GrpE is a bacterial co-chaperone that helps the chaperone DnaK exchange nucleotides. Our target comes from Candidatus Andersenbacteria, and the sequence may cover just one domain of the protein.

Target sequence: MIAASHIHGTVKAAEYLAGWQRAQAELENIRRRQATEQTAQRARLTQEVAEPLLEIADNFRAAVAHIPPDIVDNAWTEGVLHIARQVENALTALGVTVIEGQGGAFDPKLHEAVHQEPARGKPGVIIEVVQPGYRVGDRIIRPARVKVSA

The binder is a helical miniprotein of 92 residues, starting from this sequence: SSSSLSSLASAFSRALSSEIRAARRRFRKNPKAARAFDRLLRLQRRAKRRLRRGEAKRALAAEIFMKIVLDAIQKVPEFADSYLEPVEAFLD

This is the structural model for those sequences.
């Protein structure tokens, strides 16, 4: 009776241990899934803030590109360049990274070809970045607009 | 969610108001800078109105832009009005 009771209790203990191990694995999977969902939520919220900031960044990039050479060393221009740089820094601080790729291979997930030029080397190479793109982790806010070799 | 973004915008707005007032105190002997910081506080009230109307994304972006311009004004106060024009245009 004692020996049979001990053997029975050992079998039940092994069954509980296996069940406990399965429950632990399931809980870990739930925690991993929740962490993934939180990361995706943060990236979406970041994109929502970044989108109007991209409007400001684009406006300042255009302004900088048209600064007349005779005022390039002007104190006003120094302020404009500082503001333009700080807008880009704010995007970086939010976790937004720039999509460029001049000299690299065209990737339709990251780039939008807005012009093709006759090959100057290998086809499918980015010759020029016309407008930078932006991403947060794997989330593409907008692709880079590029000229590619044909 | 949208309530998280509104809470973030409100917290940022409080910190920015404090920074503008601190800058105004530091530059109280510079009338042009002081007037520019007063104008920046008025522009911030417009951003707060957008936030109250539920426009949290644009309101937060406007205040981030204002923080950047606040730094530029402290570096080059003689061009403060010129640096404020893009902020006002963004809020229009």
């Amino acid at each position: 009776m004692i020996a049979a009771s001990h053997i029975h209790g050992t079998v039940k203990a092994a069954e509980y241990l296996a069940g406990w191990q399965r429950a632990q694995a399931e809980l870990e999977n739930i925690r991993r899934r929740q962490a993934t969902e939180q990361t995706a939520q943060r990236a979406r919220l970041t994109q929502e803030v970044a989108e109007p900031l991209l409007e400001i960044a684009d406006n300042f990039r255009a302004a900088v590109a048209h600064i007349p050479p005779d005022i390039v060393d002007n104190a006003w221009t120094e302020g404009v360049l500082h503001i333009a740089r700080q807008v880009e820094n704010a995007l970086t601080a939010l976790g937004v990274t720039v999509i460029e790729g001049q000299g690299g291979a065209f990737d339709p997930k990251l780039h939008e070809a807005v012009h093709q030029e006759p090959a100057r080397g290998k086809p499918g190479v980015i010759i020029e970045v016309v407008q930078p793109g932006y991403r947060v982790g794997d989330r593409i806010i907008r692709p880079a607009r590029v000229k590619v070799s044909a | 969610s949208s309530s998280s973004l509104s809470s973030l915008a409100s917290a940022f707005s409080r910190a920015l108001s404090s920074e503008i007032r601190a800058a105004r105190r530091r530059f109280r002997k510079n009338p042009k800078a002081a007037r520019a910081f007063d104008r920046l506080l008025r522009l911030q009230r417009r951003a707060k109105r957008r936030l109250r109307r539920g426009e949290a994304k644009r309101a937060l972006a406007a205040e981030i832009f204002m923080k950047i311009v606040l730094d530029a004004i402290q570096k080059v106060p003689e061009f403060a009005d010129s640096y404020l024009e893009p902020v006002e245009a963004f809020l229009d």

The site is mostly helical. One stretch of the target presents V49, P52, L53, I56 and F60 beside the acidic E48 and E55, while another runs from A75 and W76 through H82 and I83 to A90. Each round alters the working design, meaning the best one so far, and is compared with it. All structures and effects here are computed predictions, and none has been checked in the lab.

## Round 1: Position 36

Changing A to G at position 36 increases predicted affinity. This spot in the binder's second helix makes no steady contact with the target as either residue, so the interface doesn't explain the gain. G36 joins the working design.

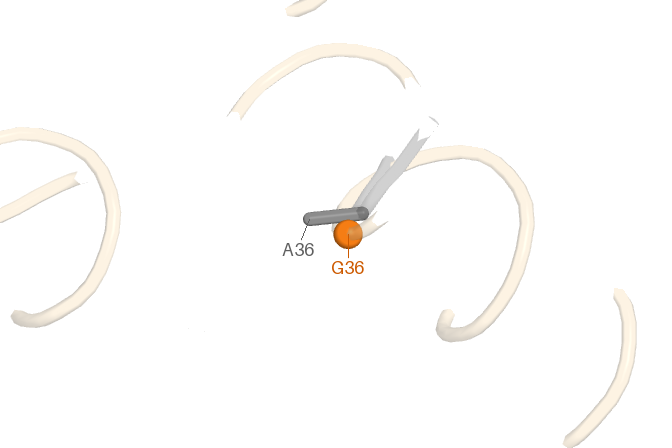
A to G at position 36, with no target residue near enough to draw; close-ups show the old side chain in gray, the new in orange and target residues in blue. Only one of the repeated predictions is pictured each time, with dashes for its possible hydrogen bonds; a bond that most other predictions lack is treated as absent in the text.

## Round 2: Position 68

Swapping I to F at position 68 is predicted to weaken binding sharply. From the binder's third helix, I68 nestles against target I83, Q86 and V87. The ring keeps the last two but trades I83 for A90. Elsewhere, binder Y83 gains a backbone hydrogen bond to target A75, while binder A61 and P86 lose touch with target L53 and F60. The larger side chain probably shifts how the helices sit, and I68 stays.

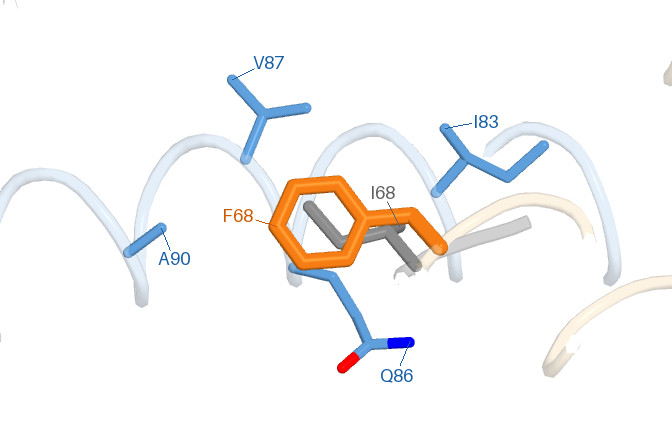
I to F at position 68, with target I83, Q86, V87 and A90.

## Round 3: Position 75

With K to R at position 75, predicted affinity rises. Both side chains lie against target H82 from the end of the third helix. Arginine's flat, charged tip may suit the histidine ring better, though the contacts show no difference. R75 is carried forward.

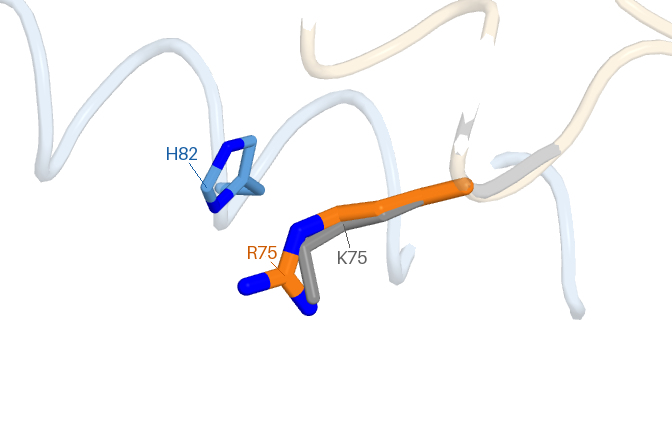
K to R at position 75, beside target H82.

## Round 4: Position 83

Y to L at position 83 is predicted to impair binding severely. In the binder's fourth helix, Y83 rests on target W76, G79 and I83 and hydrogen-bonds to the W76 backbone. With leucine, the binder has no reliable placement. Glycine leaves the target's surface open here, and a broad ring plausibly covers it better. Y83 remains.

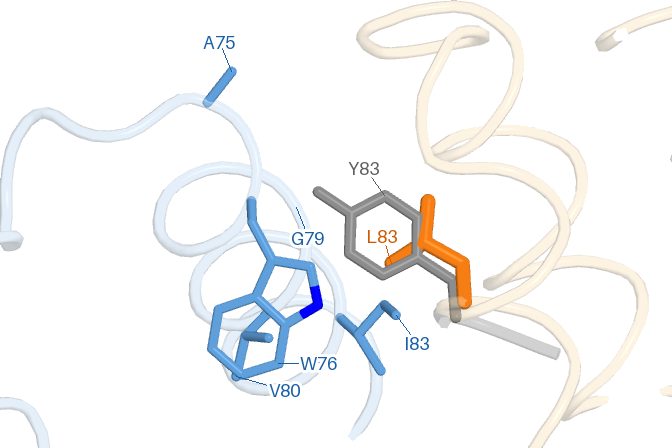
Y to L at position 83, with target A75, W76, G79, V80 and I83.

## Round 5: Position 79

Predicted affinity falls steeply with F to I at position 79. F79 sits in the loop between the third and fourth helices and leans on target A75 and W76. The variant can't be docked with confidence, perhaps because isoleucine lacks the reach and flat face to meet the tryptophan. We keep F79.

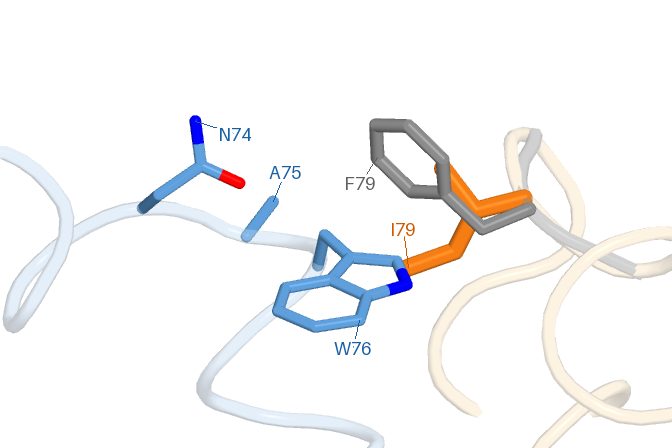
F to I at position 79, laid onto the earlier design's pose, with target N74, A75 and W76.

## Round 6: Position 65

Changing F to M at position 65 greatly decreases predicted affinity. F65, in the third helix, presses against target I56 and F60. Methionine is hydrophobic too, yet it leaves the binder's position uncertain. A rigid ring likely fills this patch better than a flexible chain, and F65 stays.

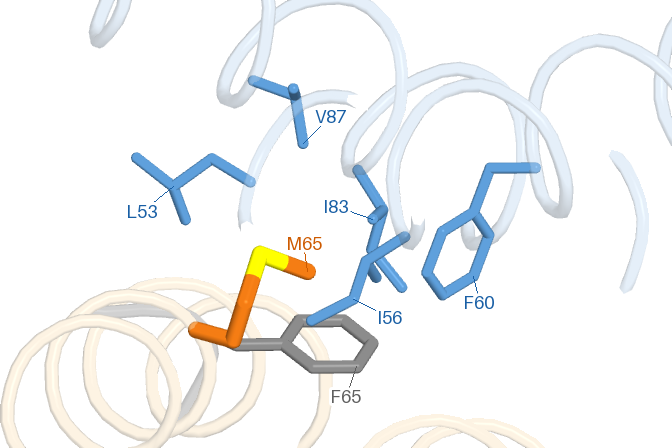
F to M at position 65, with target L53, I56, F60, I83 and V87.

## Round 7: Position 64

I to Y at position 64 is predicted to weaken binding substantially. Its third-helix partner on the target switches from L53 to A90, and binder Y83 gains a hydrogen bond to the backbone of target G79. Tyrosine may be too bulky for the space beside L53. The change is dropped.

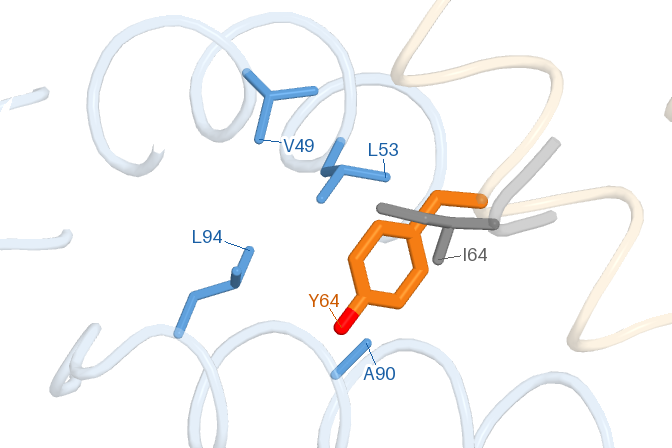
I to Y at position 64, with target V49, L53, A90 and L94.

## Round 8: Position 71

Replacing D with a hydrophobic residue, D to L at position 71, lowers predicted affinity markedly. In the working design, this third-helix aspartate hydrogen-bonds to target H82. Leucine can't form that bond and only grazes the histidine, which suggests a polar partner is preferred. D71 is retained.

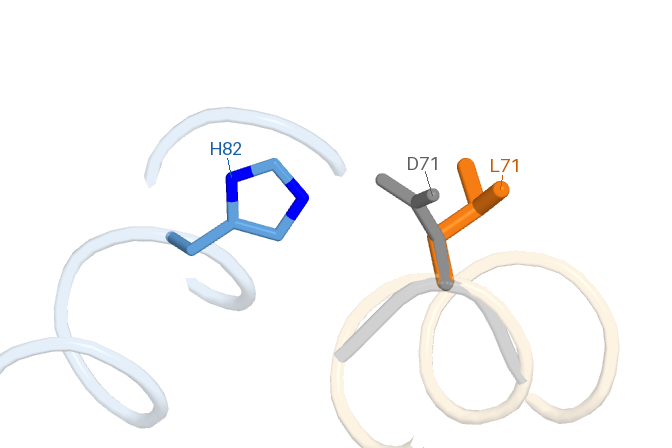
D to L at position 71, beside target H82.

## Round 9: Position 64

I to Q at position 64 leaves predicted affinity about the same. Glutamine still meets target L53, although binder A61 loses its own contact there. Set beside round 7, this suggests that fit matters more than strict hydrophobicity at this position. The working design keeps I64.

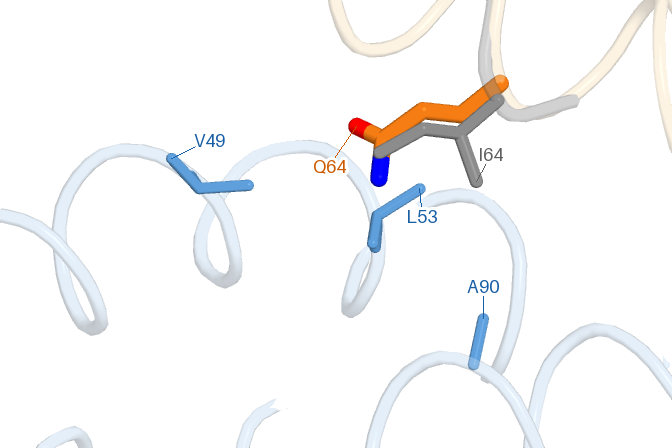
I to Q at position 64, with target V49, L53 and A90.

## Round 10: Positions 76 and 86

Together, V to I at position 76 and P to L at position 86 are predicted to impair binding badly. Binder V76, in the loop, sits on target A75, whereas isoleucine merely brushes A75 and G79. In the fourth helix, leucine keeps proline's contact with target F60.

Binder F65 picks up target I83 and V87, but binder S82 and Y83 both lose their hydrogen bonds to target W76, and Y83 stops packing against it. That looser grip may explain the drop, though we can't assign it to either change. Both are discarded.

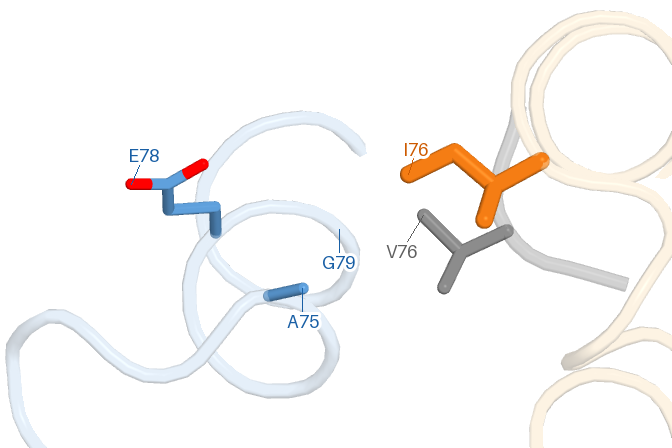
V to I at position 76, with target A75, E78 and G79.

## Round 11: Position 83

A large decrease in predicted affinity follows Y to I at position 83. The tyrosine's contacts with target W76, G79 and I83 give way to an uncertain binding arrangement. Like leucine, isoleucine seems a poor substitute for the ring, so Y83 stays.

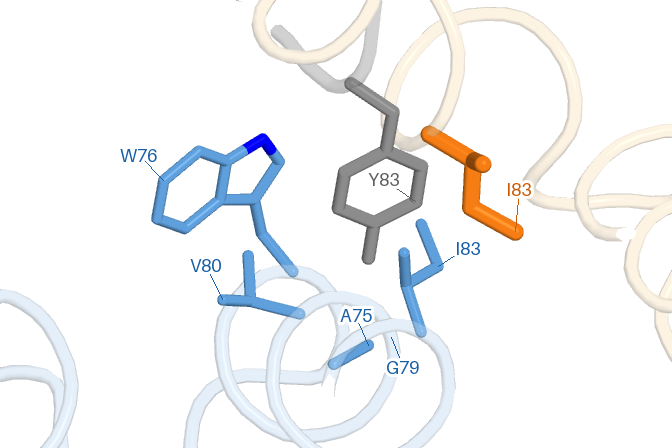
Y to I at position 83, with target A75, W76, G79, V80 and I83.

## Round 12: Positions 57 and 60

Combining K to G at position 57 with L to Y at position 60 is predicted to strengthen binding. Both lie in the third helix. K57 rests against target E48, while glycine only skims E48, V49 and P52. Tyrosine takes over leucine's contact with target V49.

Binder L5, in the first helix, now reaches target E48 and V49, and binder R58 settles against target P52. Removing the lysine may make room, or the tyrosine may reseat this end of the binder; their effects can't be separated. Both enter the working design.

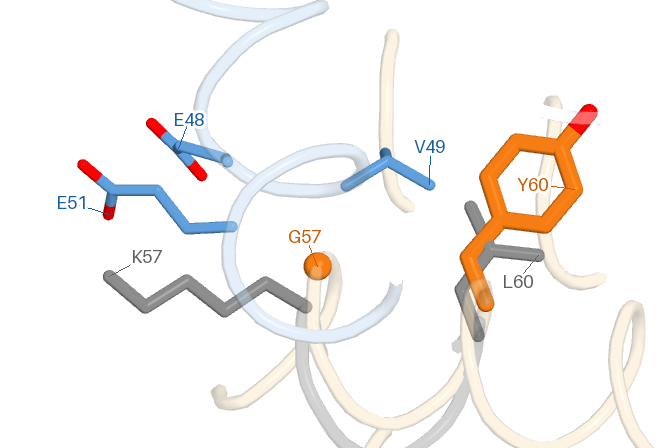
K to G at position 57 and L to Y at position 60, with target E48, V49 and E51.

## Round 13: Positions 8 and 67

Predicted affinity holds steady with L to E at position 8 and K to R at position 67. In the first helix, L8 has no lasting target contact, while glutamate forms a salt bridge with target R42. Position 67, in the third helix, stays out of steady contact. The new charge pair may be too exposed to water to add much. Neither change is kept.

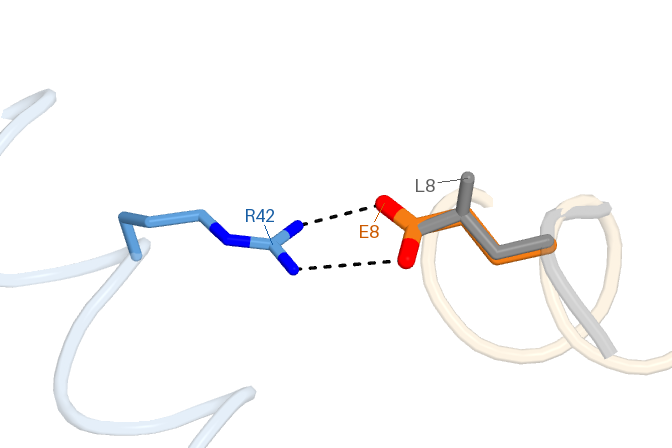
L to E at position 8, beside target R42.

## Round 14: Positions 69 and 76

V to D at position 69, paired with V to I at position 76, is predicted to weaken binding considerably. Position 69, in the third helix, only just reaches target I83 before and after, and isoleucine again loosens the loop's contact with target A75. A charge near hydrophobic surface could be costly, but the isoleucine is also suspect after round 10. Neither is tested alone, and both valines remain.

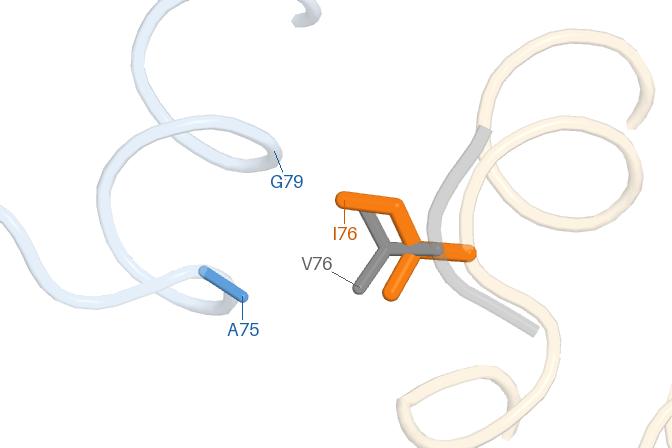
V to I at position 76, with target A75 and G79.

## Round 15: Position 83

Y to F at position 83 has little effect on predicted binding. Phenylalanine still covers target G79 and I83, but gives up both the packing and the hydrogen bond with target W76. Given the leucine and isoleucine results, the aromatic ring appears to matter far more than the hydroxyl. With no gain, Y83 stays.

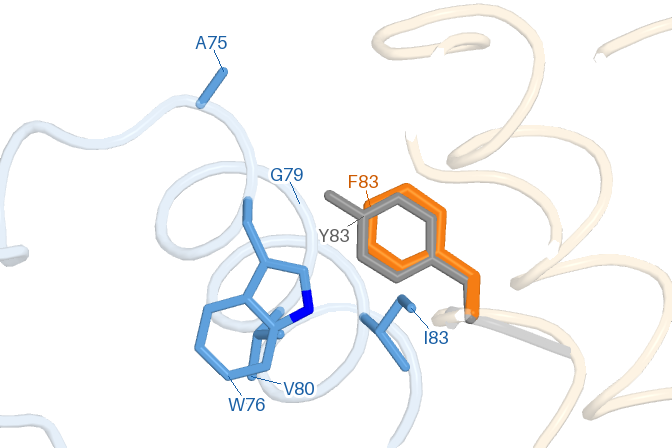
Y to F at position 83, with target A75, W76, G79, V80 and I83.

## Round 16: Positions 61 and 75

Making A to Y at position 61 and R to Y at position 75 cuts predicted affinity drastically. Binder A61 tucks against target P52 and L53. Binder R75, by now, forms a salt bridge with target E78 as well as touching H82, despite the like charge of target R85 nearby. The variant has no dependable docked position. Crowding at 61, the lost charge at 75 or both could be responsible, and neither change is adopted.

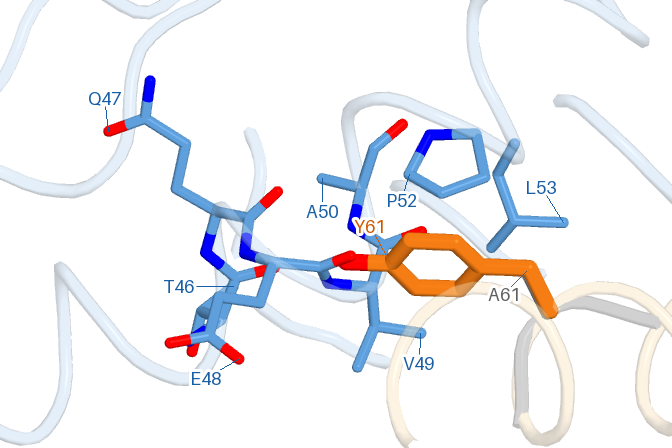
A to Y at position 61, laid onto the earlier design's pose, with target residues including V49, P52 and L53.

## Round 17: Positions 65 and 83

F to Y at position 65 plus Y to I at position 83 is predicted to impair binding heavily. The new tyrosine keeps target I56 and F60, but the isoleucine retains only target I83. Binder R75, V76 and P86 also lose their links to target E78, A75 and F60. Isoleucine at 83 is very damaging alone, so this says little about tyrosine at 65. The working design is unchanged.

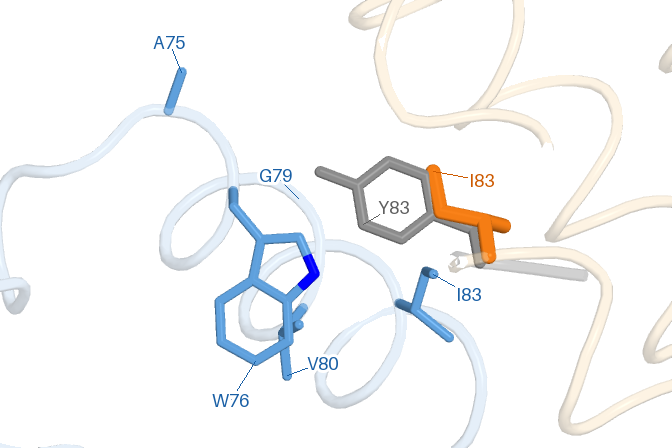
Y to I at position 83, with target A75, W76, G79, V80 and I83.

## Round 18: Position 18

S to R at position 18 makes no appreciable difference to predicted affinity. Neither residue steadily contacts the target from this spot in the first helix, and S18 stays.

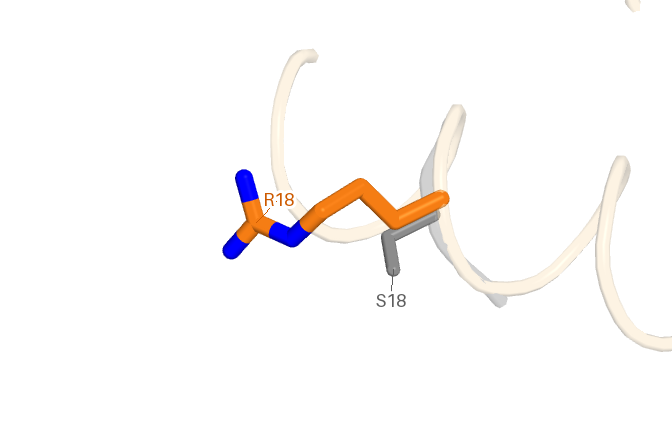
S to R at position 18, with no target residue near enough to draw.

## What the target wants

The best design is the one from round 12, carrying G36, G57, Y60 and R75. Its predicted affinity is far higher than the starting design's, and its interface is modelled with confidence.

Final sequence: SSSSLSSLASAFSRALSSEIRAARRRFRKNPKAARGFDRLLRLQRRAKRRLRRGEAGRAYAAEIFMKIVLDAIQRVPEFADSYLEPVEAFLD

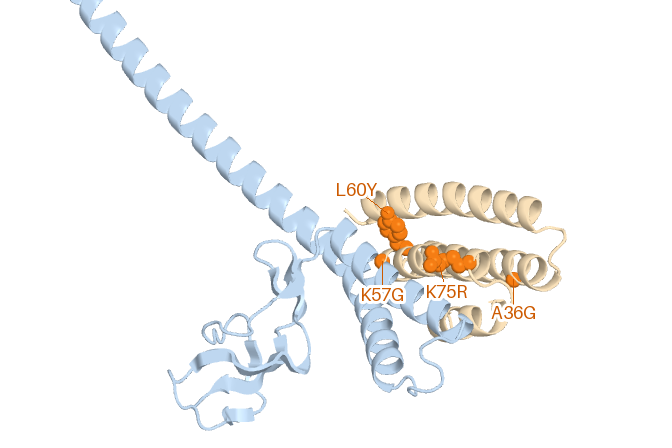
The whole final complex, with the target in pale blue, the binder in pale orange and side chains that differ from the start as orange spheres.

The predictions favor aromatic rings at three binder positions: 65 against target I56 and F60, 79 against target A75 and W76, and 83 over target G79 and I83, where tyrosine or phenylalanine will do. Between them, they favor moderate size, with isoleucine at 68 and isoleucine or glutamine at 64. Beside target H82, they prefer aspartate to leucine at 71 and arginine to lysine at 75.

At the other end, glycine at 57 and tyrosine at 60 are favored as a pair near target E48 and V49. The modelled interface also keeps binder A61 against target P52 and L53, and binder R58 paired with target E55.

The predictions argue against replacing the three rings with nonaromatic hydrophobic chains, or forcing rings into 64 and 68. Enlarging binder 61 or 76 calls for caution, though those changes are only seen in combinations. Above all, a new hydrogen bond or salt bridge is no guarantee of stronger predicted binding, especially when it comes at the expense of close packing.